An antibody against this site has to fit a chemically mixed surface, where acidic loops lie beside strands and helices that carry both hydrophobic and polar side chains. Any polar group it covers gives up water and needs a partner in return. The target is an SseB protein N-terminal domain-containing protein from unclassified Nocardioides, and the binder is an antibody Fv. All structures and binding effects here are computed, and none has been measured at the bench.

Target: MNDQQSTRQSPAPPVVYLPVQTDADGQVTDVKMLKLGDGRVALLAYTALDRLIDAWGDHQSWLLFETRKVDDIRQVKHFDVKLLDVDVPAELRPGPPQDVKA

Starting design: VH: QVQLVQSGAEVVKPGASVKVSCKASGYSSNIKALHWVRQAPGQGLEWIGSINSALLYANYAQKFQGRATLTVDTSISTAYMELSRLRSDDTAVYYCTRFFSSSRTDMWVWGKGTTVTVSS VL: DIVMTQTPLSLSVTPGQPASISCKSSQSPNNPNQKSFYSWYLQKPGQSPQSLIYKISNRFSGVPDRFSGSGSGTDFTLKISRVEAEDVGVYYCGQRFQQLLTFGSGTKVEIK

Modelled complex:
């Protein structure tokens, strides 16, 4: 059986993983979006953490988020489409966090 | 300096709902992440939930799922906590608190609390 | 859910003597993207809580240097090198993880 992820819709799980930006205190400040080749902005969501890590690398911050509330994000940030379990260009993937000394 | 100003004390009957407000005042910062915490008489601090205005997203402690609703009106810098189907063991002081960070100061700012008494 | 276990539940201290409060977390996530932040709070009689320590060992502005925090893994400690009368109240540890905040049960500190 091929484990290849299909982008065709089936009912989404009740929660998804969202790639997010956090500040130095771990507070979420933004959600990561992808600008598509046709100019549309996509919100990216993942059905499992390992799929997010495969797409974004293991330095990407994430948030477990109720699927039914994802569209409410439009109240604070624009996006045209929601995409599930898709890969991202390597240049968007964050590198290791810098060491911080007090 | 930022202050969190909470609404006044409430006396409510079992089964009713209560809505507590928390307004940020002082020099401006948006409510990014704001937490609601309660303390029953003689008891410790109990986290109810948080709301993050960057995503307009609320998280709740499992105990409060389905009973608590957190909202923000960013136009007046005010957060709200609504608790429904009140019982006598919901009698408590309800606090809002927010982490504030500047180039010179990091601190949790706490409201003074709102006493909610559930009495028949 | 994360549980924070705090000991002792109460502490009676002679003025000028040291005090130590311990806090244990039920979980210490081991993931580069999932980091807990550990704090200490003081609630003086009749007041709302106030912040003492964040990120294990950093004092908030205005907190005297007789307060110090330490710890690693799931074990965290608040020390007061010389307890003063204004230090009475209930001390709470806290853990913030993925926008969730969990408190310890509290330690009541009294002067004797």
């Amino acid at each position: 059986m091929n484990d290849q992820q299909s982008t065709r819709q089936s009912p989404a799980p009740p929660v998804v993983y969202l790639p997010v930006q956090t500040d130095a205190d771990g507070q979420v400040t933004d959600v990561k979006m992808l600008k598509l080749g046709d100019g549309r902005v996509a919100l990216l969501a993942y059905t499992a953490l390992d799929r997010l890590i495969d797409a974004w690398g293991d330095h990407q911050s994430w948030l477990l988020f109720e699927t039914r509330k994802v569209d409410d994000i439009r109240q604070v940030k624009h996006f045209d489409v929601k995409l599930l379990d898709v890969d991202v260009p390597a240049e968007l993937r964050p590198g290791p966090p810098q060491d911080v000394k007090a | 300096q930022v202050q969190l100003v909470q609404s006044g004390a409430e006396v409510v009957k079992p089964g009713a709902s209560v809505k507590v407000s928390c307004k940020a005042s002082g020099y401006s910062s948006n409510i990014k992440a704001l937490h609601w915490v309660r303390q029953a008489p003689g008891q410790g601090l109990e986290w109810i939930g948080s709301i993050n205005s960057a995503l307009l997203y609320a998280n709740y402690a499992q105990k409060f799922q389905g009973r608590a609703t957190l909202t923000v009106d960013t136009s007046i810098s005010t957060a709200y906590m609504e608790l429904s189907r009140l019982r006598s063991d919901d009698t408590a002081v309800y606090y809002c608190t927010r982490f504030f960070s500047s180039s010179r100061t990091d601190m949790w700012v706490w409201g003074k609390g709102t006493t909610v008494t559930v009495s028949s | 859910d994360i549980v924070m276990t705090q000991t002792p539940l109460s502490l009676s201290v002679t003025p000028g003597q040291p005090a130590s409060i311990s806090c244990k977390s039920s979980q210490s996530p081991n993931n580069p993207n999932q980091k807990s932040f550990y704090s200490w709070y003081l609630q003086k009689p009749g007041q709302s809580p106030q912040s003492l320590i964040y990120k294990i060992s950093n004092r908030f502005s205005g907190v005297p240097d007789r307060f110090s925090g330490s710890g690693s893994g799931t074990d965290f400690t608040l020390k007061i090198s010389r307890v003063e009368a204004e230090d009475v109240g209930v001390y709470y540890c806290g853990q913030r993880f993925q926008q969730l905040l969990t408190f310890g049960s509290g330690t009541k500190v009294e002067i004797k």

Numbering runs sequentially along each chain. Binder residues are marked VH or VL, and unmarked residues belong to the target. The starting design is the first lead.

## Design 1: VH 57 and VL 99

VH changes Y to L at position 57, and VL changes Q to Y at position 99. The tyrosine rests on L63 and F65 and hydrogen bonds to the L64 backbone, while the glutamine grazes V28 and L63. Predicted affinity is lower. No reliable binding geometry emerges, and either the lost ring or the added bulk could be responsible.

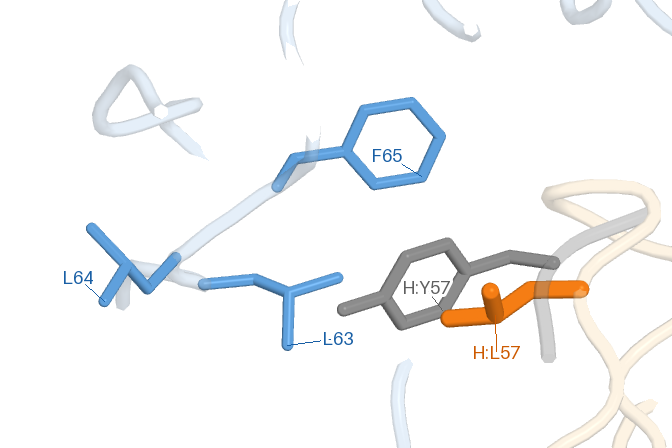
VH Y to L at position 57 beside L63, L64 and F65, with the old side chain gray, the new one orange and target residues blue. In every panel, a dashed line is a polar contact in that particular model; some don't hold up in repeat predictions, and the text doesn't count them.

## Design 2: VH 52 and VL 37

The mutations are N to F at VH position 52, which hydrogen bonds to the V28 backbone, and F to R at VL position 37, which lies against D25 and G26. Predicted affinity is much lower, and the complex cannot be placed with confidence. Phenylalanine cannot replace the amide's hydrogen bond, though either mutation may contribute.

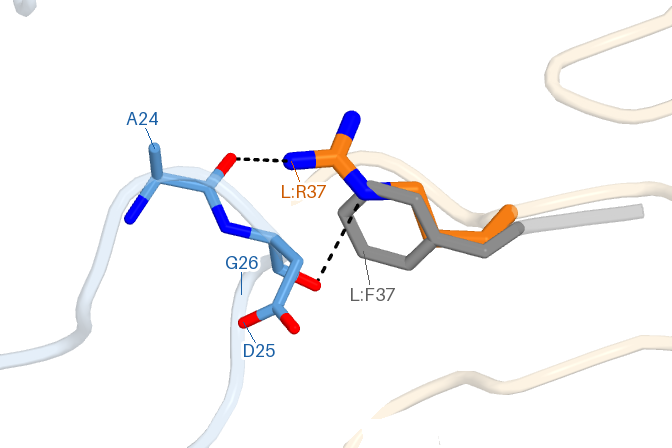
VL F to R at position 37, with A24, D25 and G26.

## Design 3: VH 33 and VH 57

VH takes A to G at position 33, which brushes Q27, and Y to N at position 57, the contact with L63, L64 and F65. Predicted affinity is about the same, so the lead stands. VH G33 still brushes Q27, and VH N57 keeps only F65. New packing of VH L55 on I73 may offset the loss.

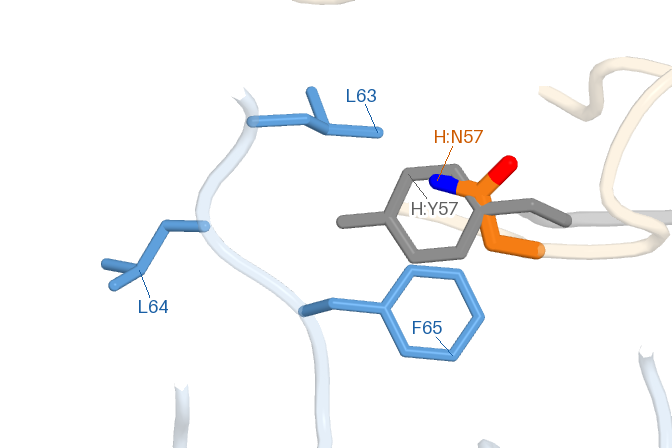
VH Y to N at position 57, with L63, L64 and F65.

## Design 4: VL 31 and VL 55

VL takes N to R at position 31, which grazes L49, and K to P at position 55, which salt bridges to D25 and hydrogen bonds to the A24 backbone. Predicted affinity is essentially unchanged, and neither is kept. The proline makes no lasting contact, and VL Q98 leaves W62. New salt bridges, VL R31 to D50 and VH K32 to D23, plausibly compensate.

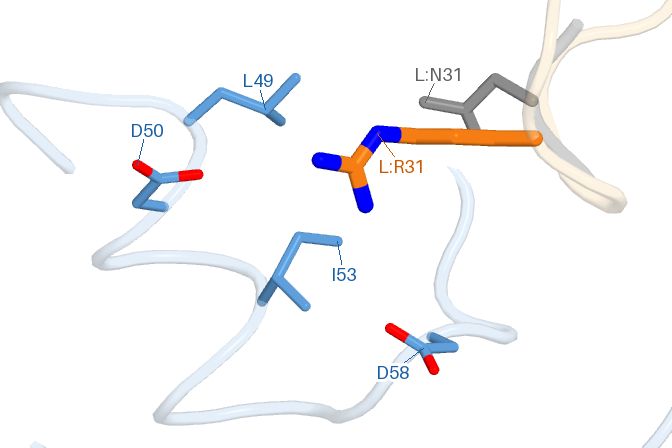
VL N to R at position 31, with L49, D50, I53 and D58.

## Design 5: VL 33 and VL 99

N to S at VL position 33 joins Q to Y at VL position 99, beside V28 and L63. The asparagine packs against H59 and Q60 and hydrogen bonds to the D58 and Q60 backbones. This pair has lower predicted affinity and no dependable docking arrangement. Serine may be too short, but the tyrosine, shared with design 1, is also suspect.

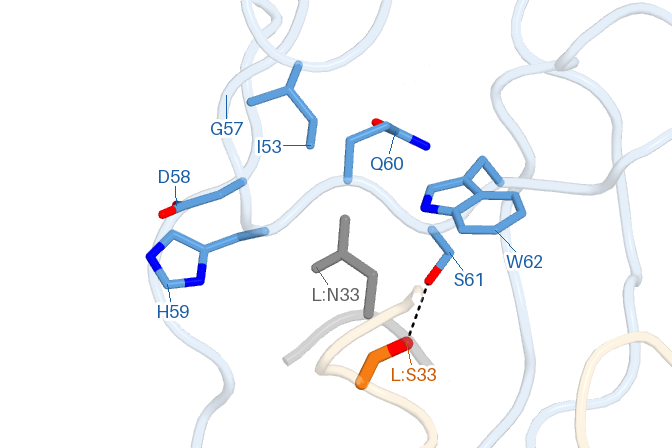
VL N to S at position 33, with D58, H59, Q60 and their neighbors.

## Design 6: VH 53 and VH 55

VH changes S to I at position 53, in slight contact with V76, and L to Y at position 55, seated on V28 and V31. Predicted affinity is lower than the current lead's. The binding mode is uncertain, perhaps because the larger side chains crowd CDR-H2 against the target.

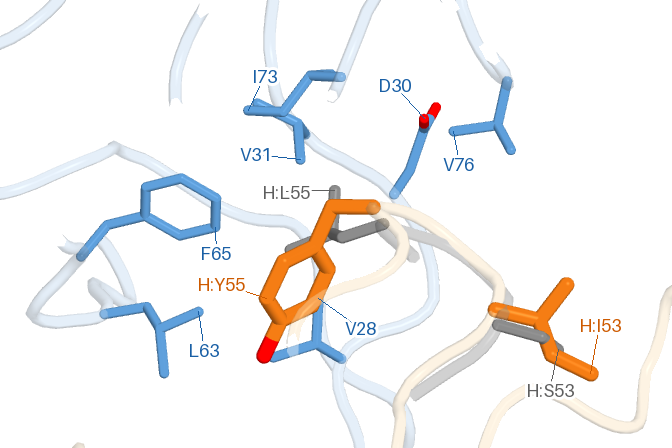
VH S to I at position 53 and L to Y at position 55, with V28, V31, F65 and V76.

## Design 7: VH 55

The only mutation is L to V at VH position 55, on V28 and V31. Predicted affinity holds level, and leucine stays. Valine retains both contacts and adds D30, suggesting that a compact branched side chain is enough here.

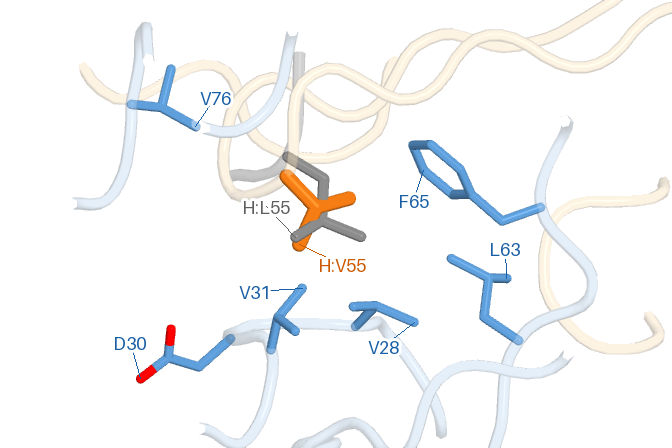
VH L to V at position 55, with V28, D30 and V31.

## Design 8: VH 52 and VL 99

N to F at VH position 52, the V28 backbone partner, now accompanies Q to H at VL position 99, which skims V28 and L63. Predicted affinity is far lower, with no trustworthy structure for the complex. Both designs with VH F52 fall steeply, which implicates it without isolating it.

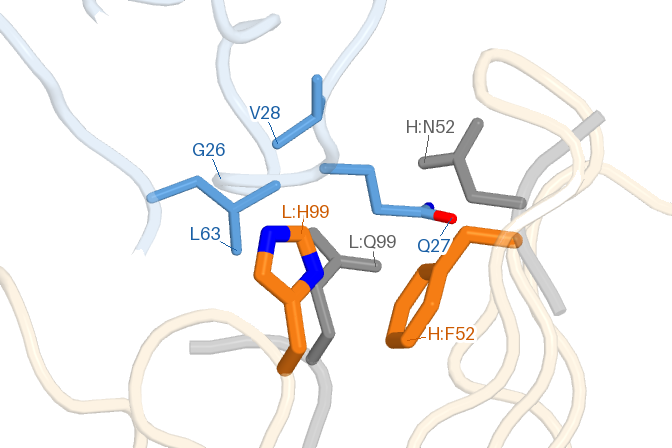
VH N to F at position 52 and VL Q to H at position 99, with Q27, V28 and L63.

## Design 9: VH 106 and VL 31

VH takes D to R at position 106, which has no stable target contact, and VL takes N to Y at position 31, at the edge of L49. Predicted affinity is much higher, and this becomes the current lead.

VH R106 packs against D25 and forms a salt bridge with it, while VL Y31 covers L49 and W62. VH Y57 also gains packing on E66, VH F99 reaches Q27, and VH S101 hydrogen bonds to D25. Reversing a charge near an acidic loop and covering a hydrophobic patch could both help, and their shares are unknown.

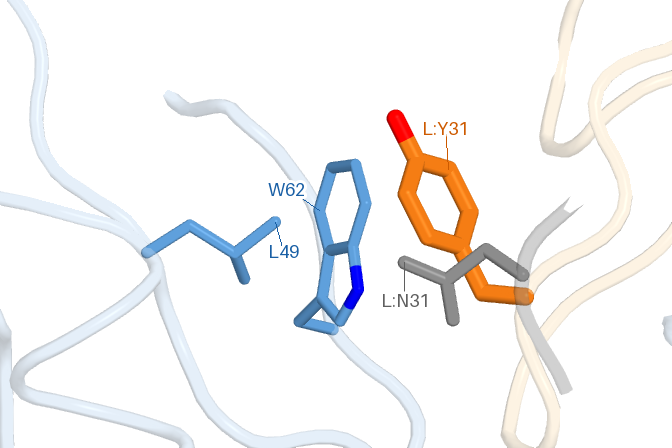
VL N to Y at position 31, with L49 and W62.

## Design 10: VH 57 and VL 96

Y to S at VH position 57 is paired with R to I at VL position 96. In the current lead, the tyrosine contacts F65, E66 and K69 and hydrogen bonds to the E66 backbone, and the arginine bonds to the D25 backbone. Predicted affinity is lower. Serine keeps only F65 and isoleucine finds no steady partner, losses that seem to outweigh a new bond from VL Q98 to the L64 backbone.

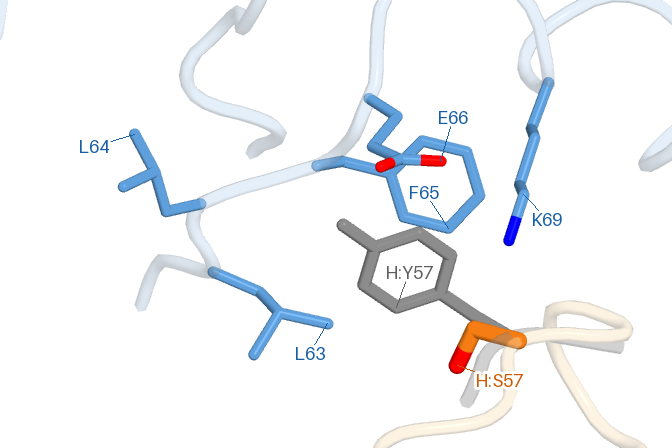
VH Y to S at position 57, with F65, E66 and K69.

## Design 11: VH 56

VH changes L to N at position 56, which leans on the helix at Q75 and V76. Predicted affinity is higher, making this the current lead. Asparagine keeps V76, packs on D72, and hydrogen bonds to Q75 and the D72 backbone. The gain belongs to this mutation, probably because an amide satisfies polar groups that leucine cannot.

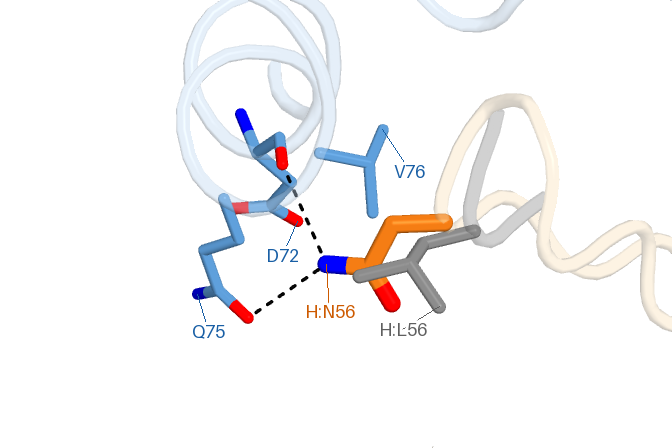
VH L to N at position 56, with D72, Q75 and V76.

## Design 12: VH 106 and VL 31

The mutations are R to K at VH position 106, paired with D25, and Y to L at VL position 31, on L49 and W62. Predicted affinity barely moves, and the lead is retained. Lysine preserves the salt bridge, while leucine keeps only W62. VL P32 gains I53 and W62 as VL N33 loses S61. Positive charge and hydrophobic character may matter more than the exact residues.

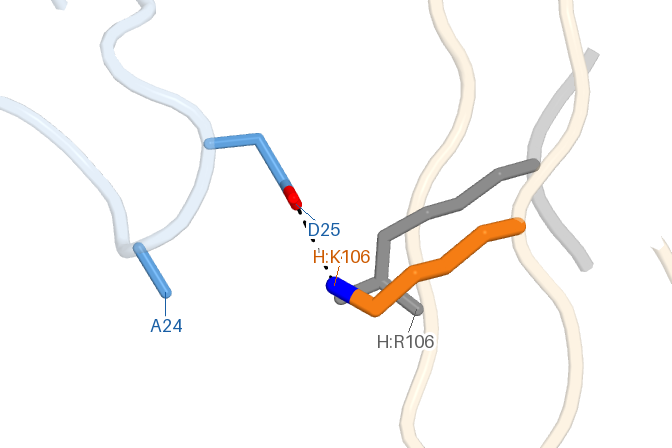
VH R to K at position 106, with A24 and D25.

## Design 13: VH 54 and VH 55

VH takes A to N at position 54, now only brushing T29 and V76, and L to I at position 55, on V28, V31 and F65. With higher predicted affinity, this design takes over as the current lead.

VH N54 hydrogen bonds to the T29 backbone, VH I55 adds D30, and VH K32 bridges to D23. VH Y57 loses packing on E66, and the bonds from VL N33 to S61 and VL K55 to A24 lapse. Valine also reached D30 without benefit, so the asparagine is the likelier contributor, though it is never tested alone.

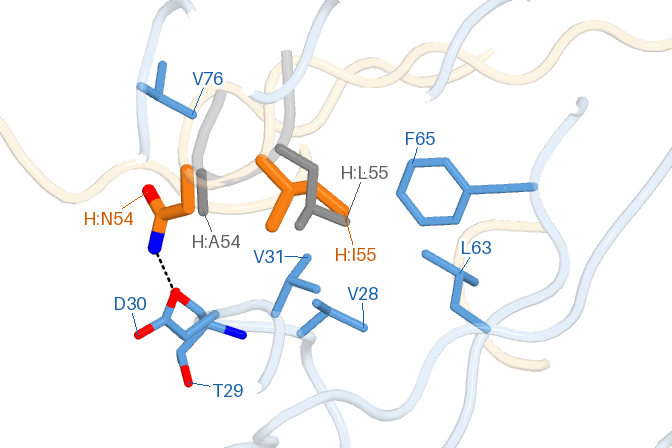
VH A to N at position 54 and L to I at position 55, with V28, T29, D30 and V31.

## Design 14: VL 96

VL changes R to N at position 96, which hydrogen bonds to the D25 backbone. On its own, this gives lower predicted affinity. Asparagine merely grazes Q27, and VH F99 loses its backbone bond to Q27. Arginine's reach, and possibly its charge, appears to help hold this loop.

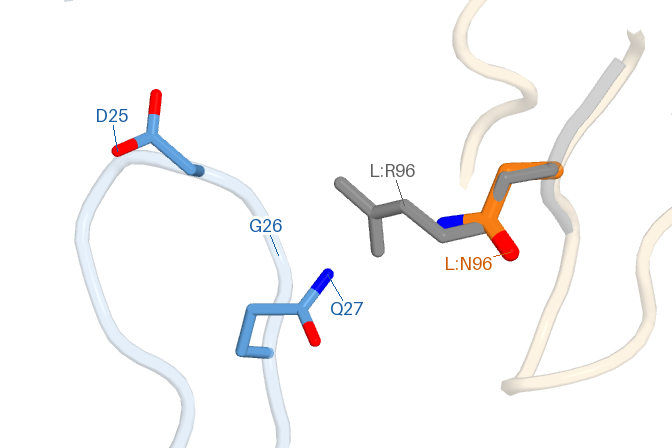
VL R to N at position 96, with D25, G26 and Q27.

## Design 15: VH 57 and VH 108

VH takes Y to F at position 57, which packs on F65 and K69 and bonds to the E66 backbone, and W to R at position 108, which has no persistent contact. Predicted affinity is lower. VH F57 sits on L63 and F65 without the hydrogen bond. VH R108 bridges to D25 and contacts grow around Q27, but VH K32 loses D23 and T29, and VH I55 loses V28. The missing hydroxyl or the rearrangement could explain the drop.

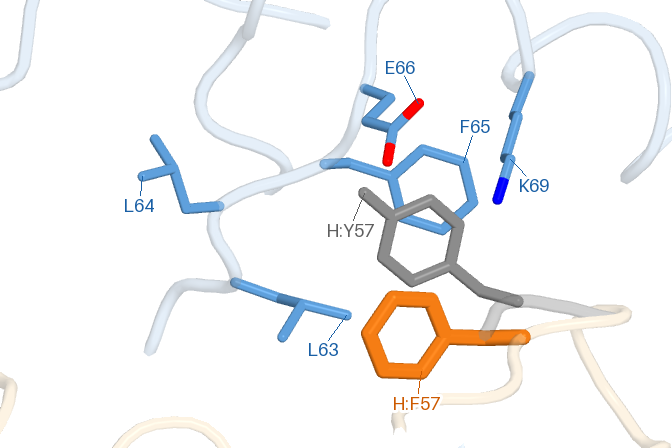
VH Y to F at position 57, with L63, F65, E66 and K69.

## Design 16: VH 57 and VL 96

Y to F at VH position 57 is combined with R to N at VL position 96, the respective backbone partners of E66 and D25. The result is lower predicted affinity. Both hydrogen bonds disappear, as do the contacts of VH I55 with V28 and of the VH F99 backbone with Q27. VL K55 regains A24 but loses its D25 salt bridge. Since VL N96 is unfavorable alone, the phenylalanine's share is unclear.

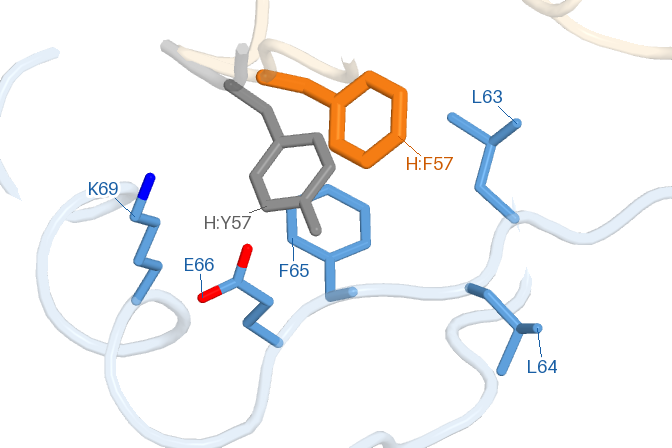
VH Y to F at position 57, shown with L63 through E66 and K69.

## What the target wants

Design 13 is the best overall, with a confidently modelled interface and much higher predicted affinity than the start. It carries VH N54, I55, N56 and R106, and VL Y31.

Final design: VH: QVQLVQSGAEVVKPGASVKVSCKASGYSSNIKALHWVRQAPGQGLEWIGSINSNINYANYAQKFQGRATLTVDTSISTAYMELSRLRSDDTAVYYCTRFFSSSRTRMWVWGKGTTVTVSS VL: DIVMTQTPLSLSVTPGQPASISCKSSQSPNYPNQKSFYSWYLQKPGQSPQSLIYKISNRFSGVPDRFSGSGSGTDFTLKISRVEAEDVGVYYCGQRFQQLLTFGSGTKVEIK

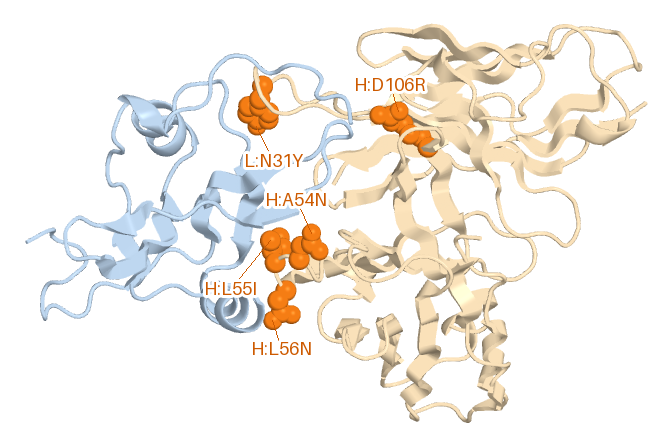
The whole final complex, with the target pale blue, the binder pale orange and side chains that differ from the start as orange spheres.

The predictions favor positive side chains around the acidic loop: arginine or lysine at VH 106 and VL K55 for D25, VL R96 for its backbone, and VH K32 for D23. VH F99 and VL F37 pack against the same loop.

In CDR-H2 they favor asparagines at VH 52, 54 and 56, bonding to V28, T29 and the helix at D72 and Q75. VH 55 suits a branched aliphatic residue over V28 and V31. Tyrosine at VH 57 both packs on F65 and bonds to the strand, although asparagine is tolerated in one pairing. VL 31 suits a hydrophobic residue against W62, with VL N33, Q34 and Q98 bonding to the backbone at Q60 and W62.

The clearest change to avoid is shortening VL R96 to asparagine. Rings at VH 52, VH 55 or VL 99 and phenylalanine at VH 57 also accompany lower predicted affinity, though always alongside another mutation. An added salt bridge does not guarantee a predicted gain when existing contacts are lost with it.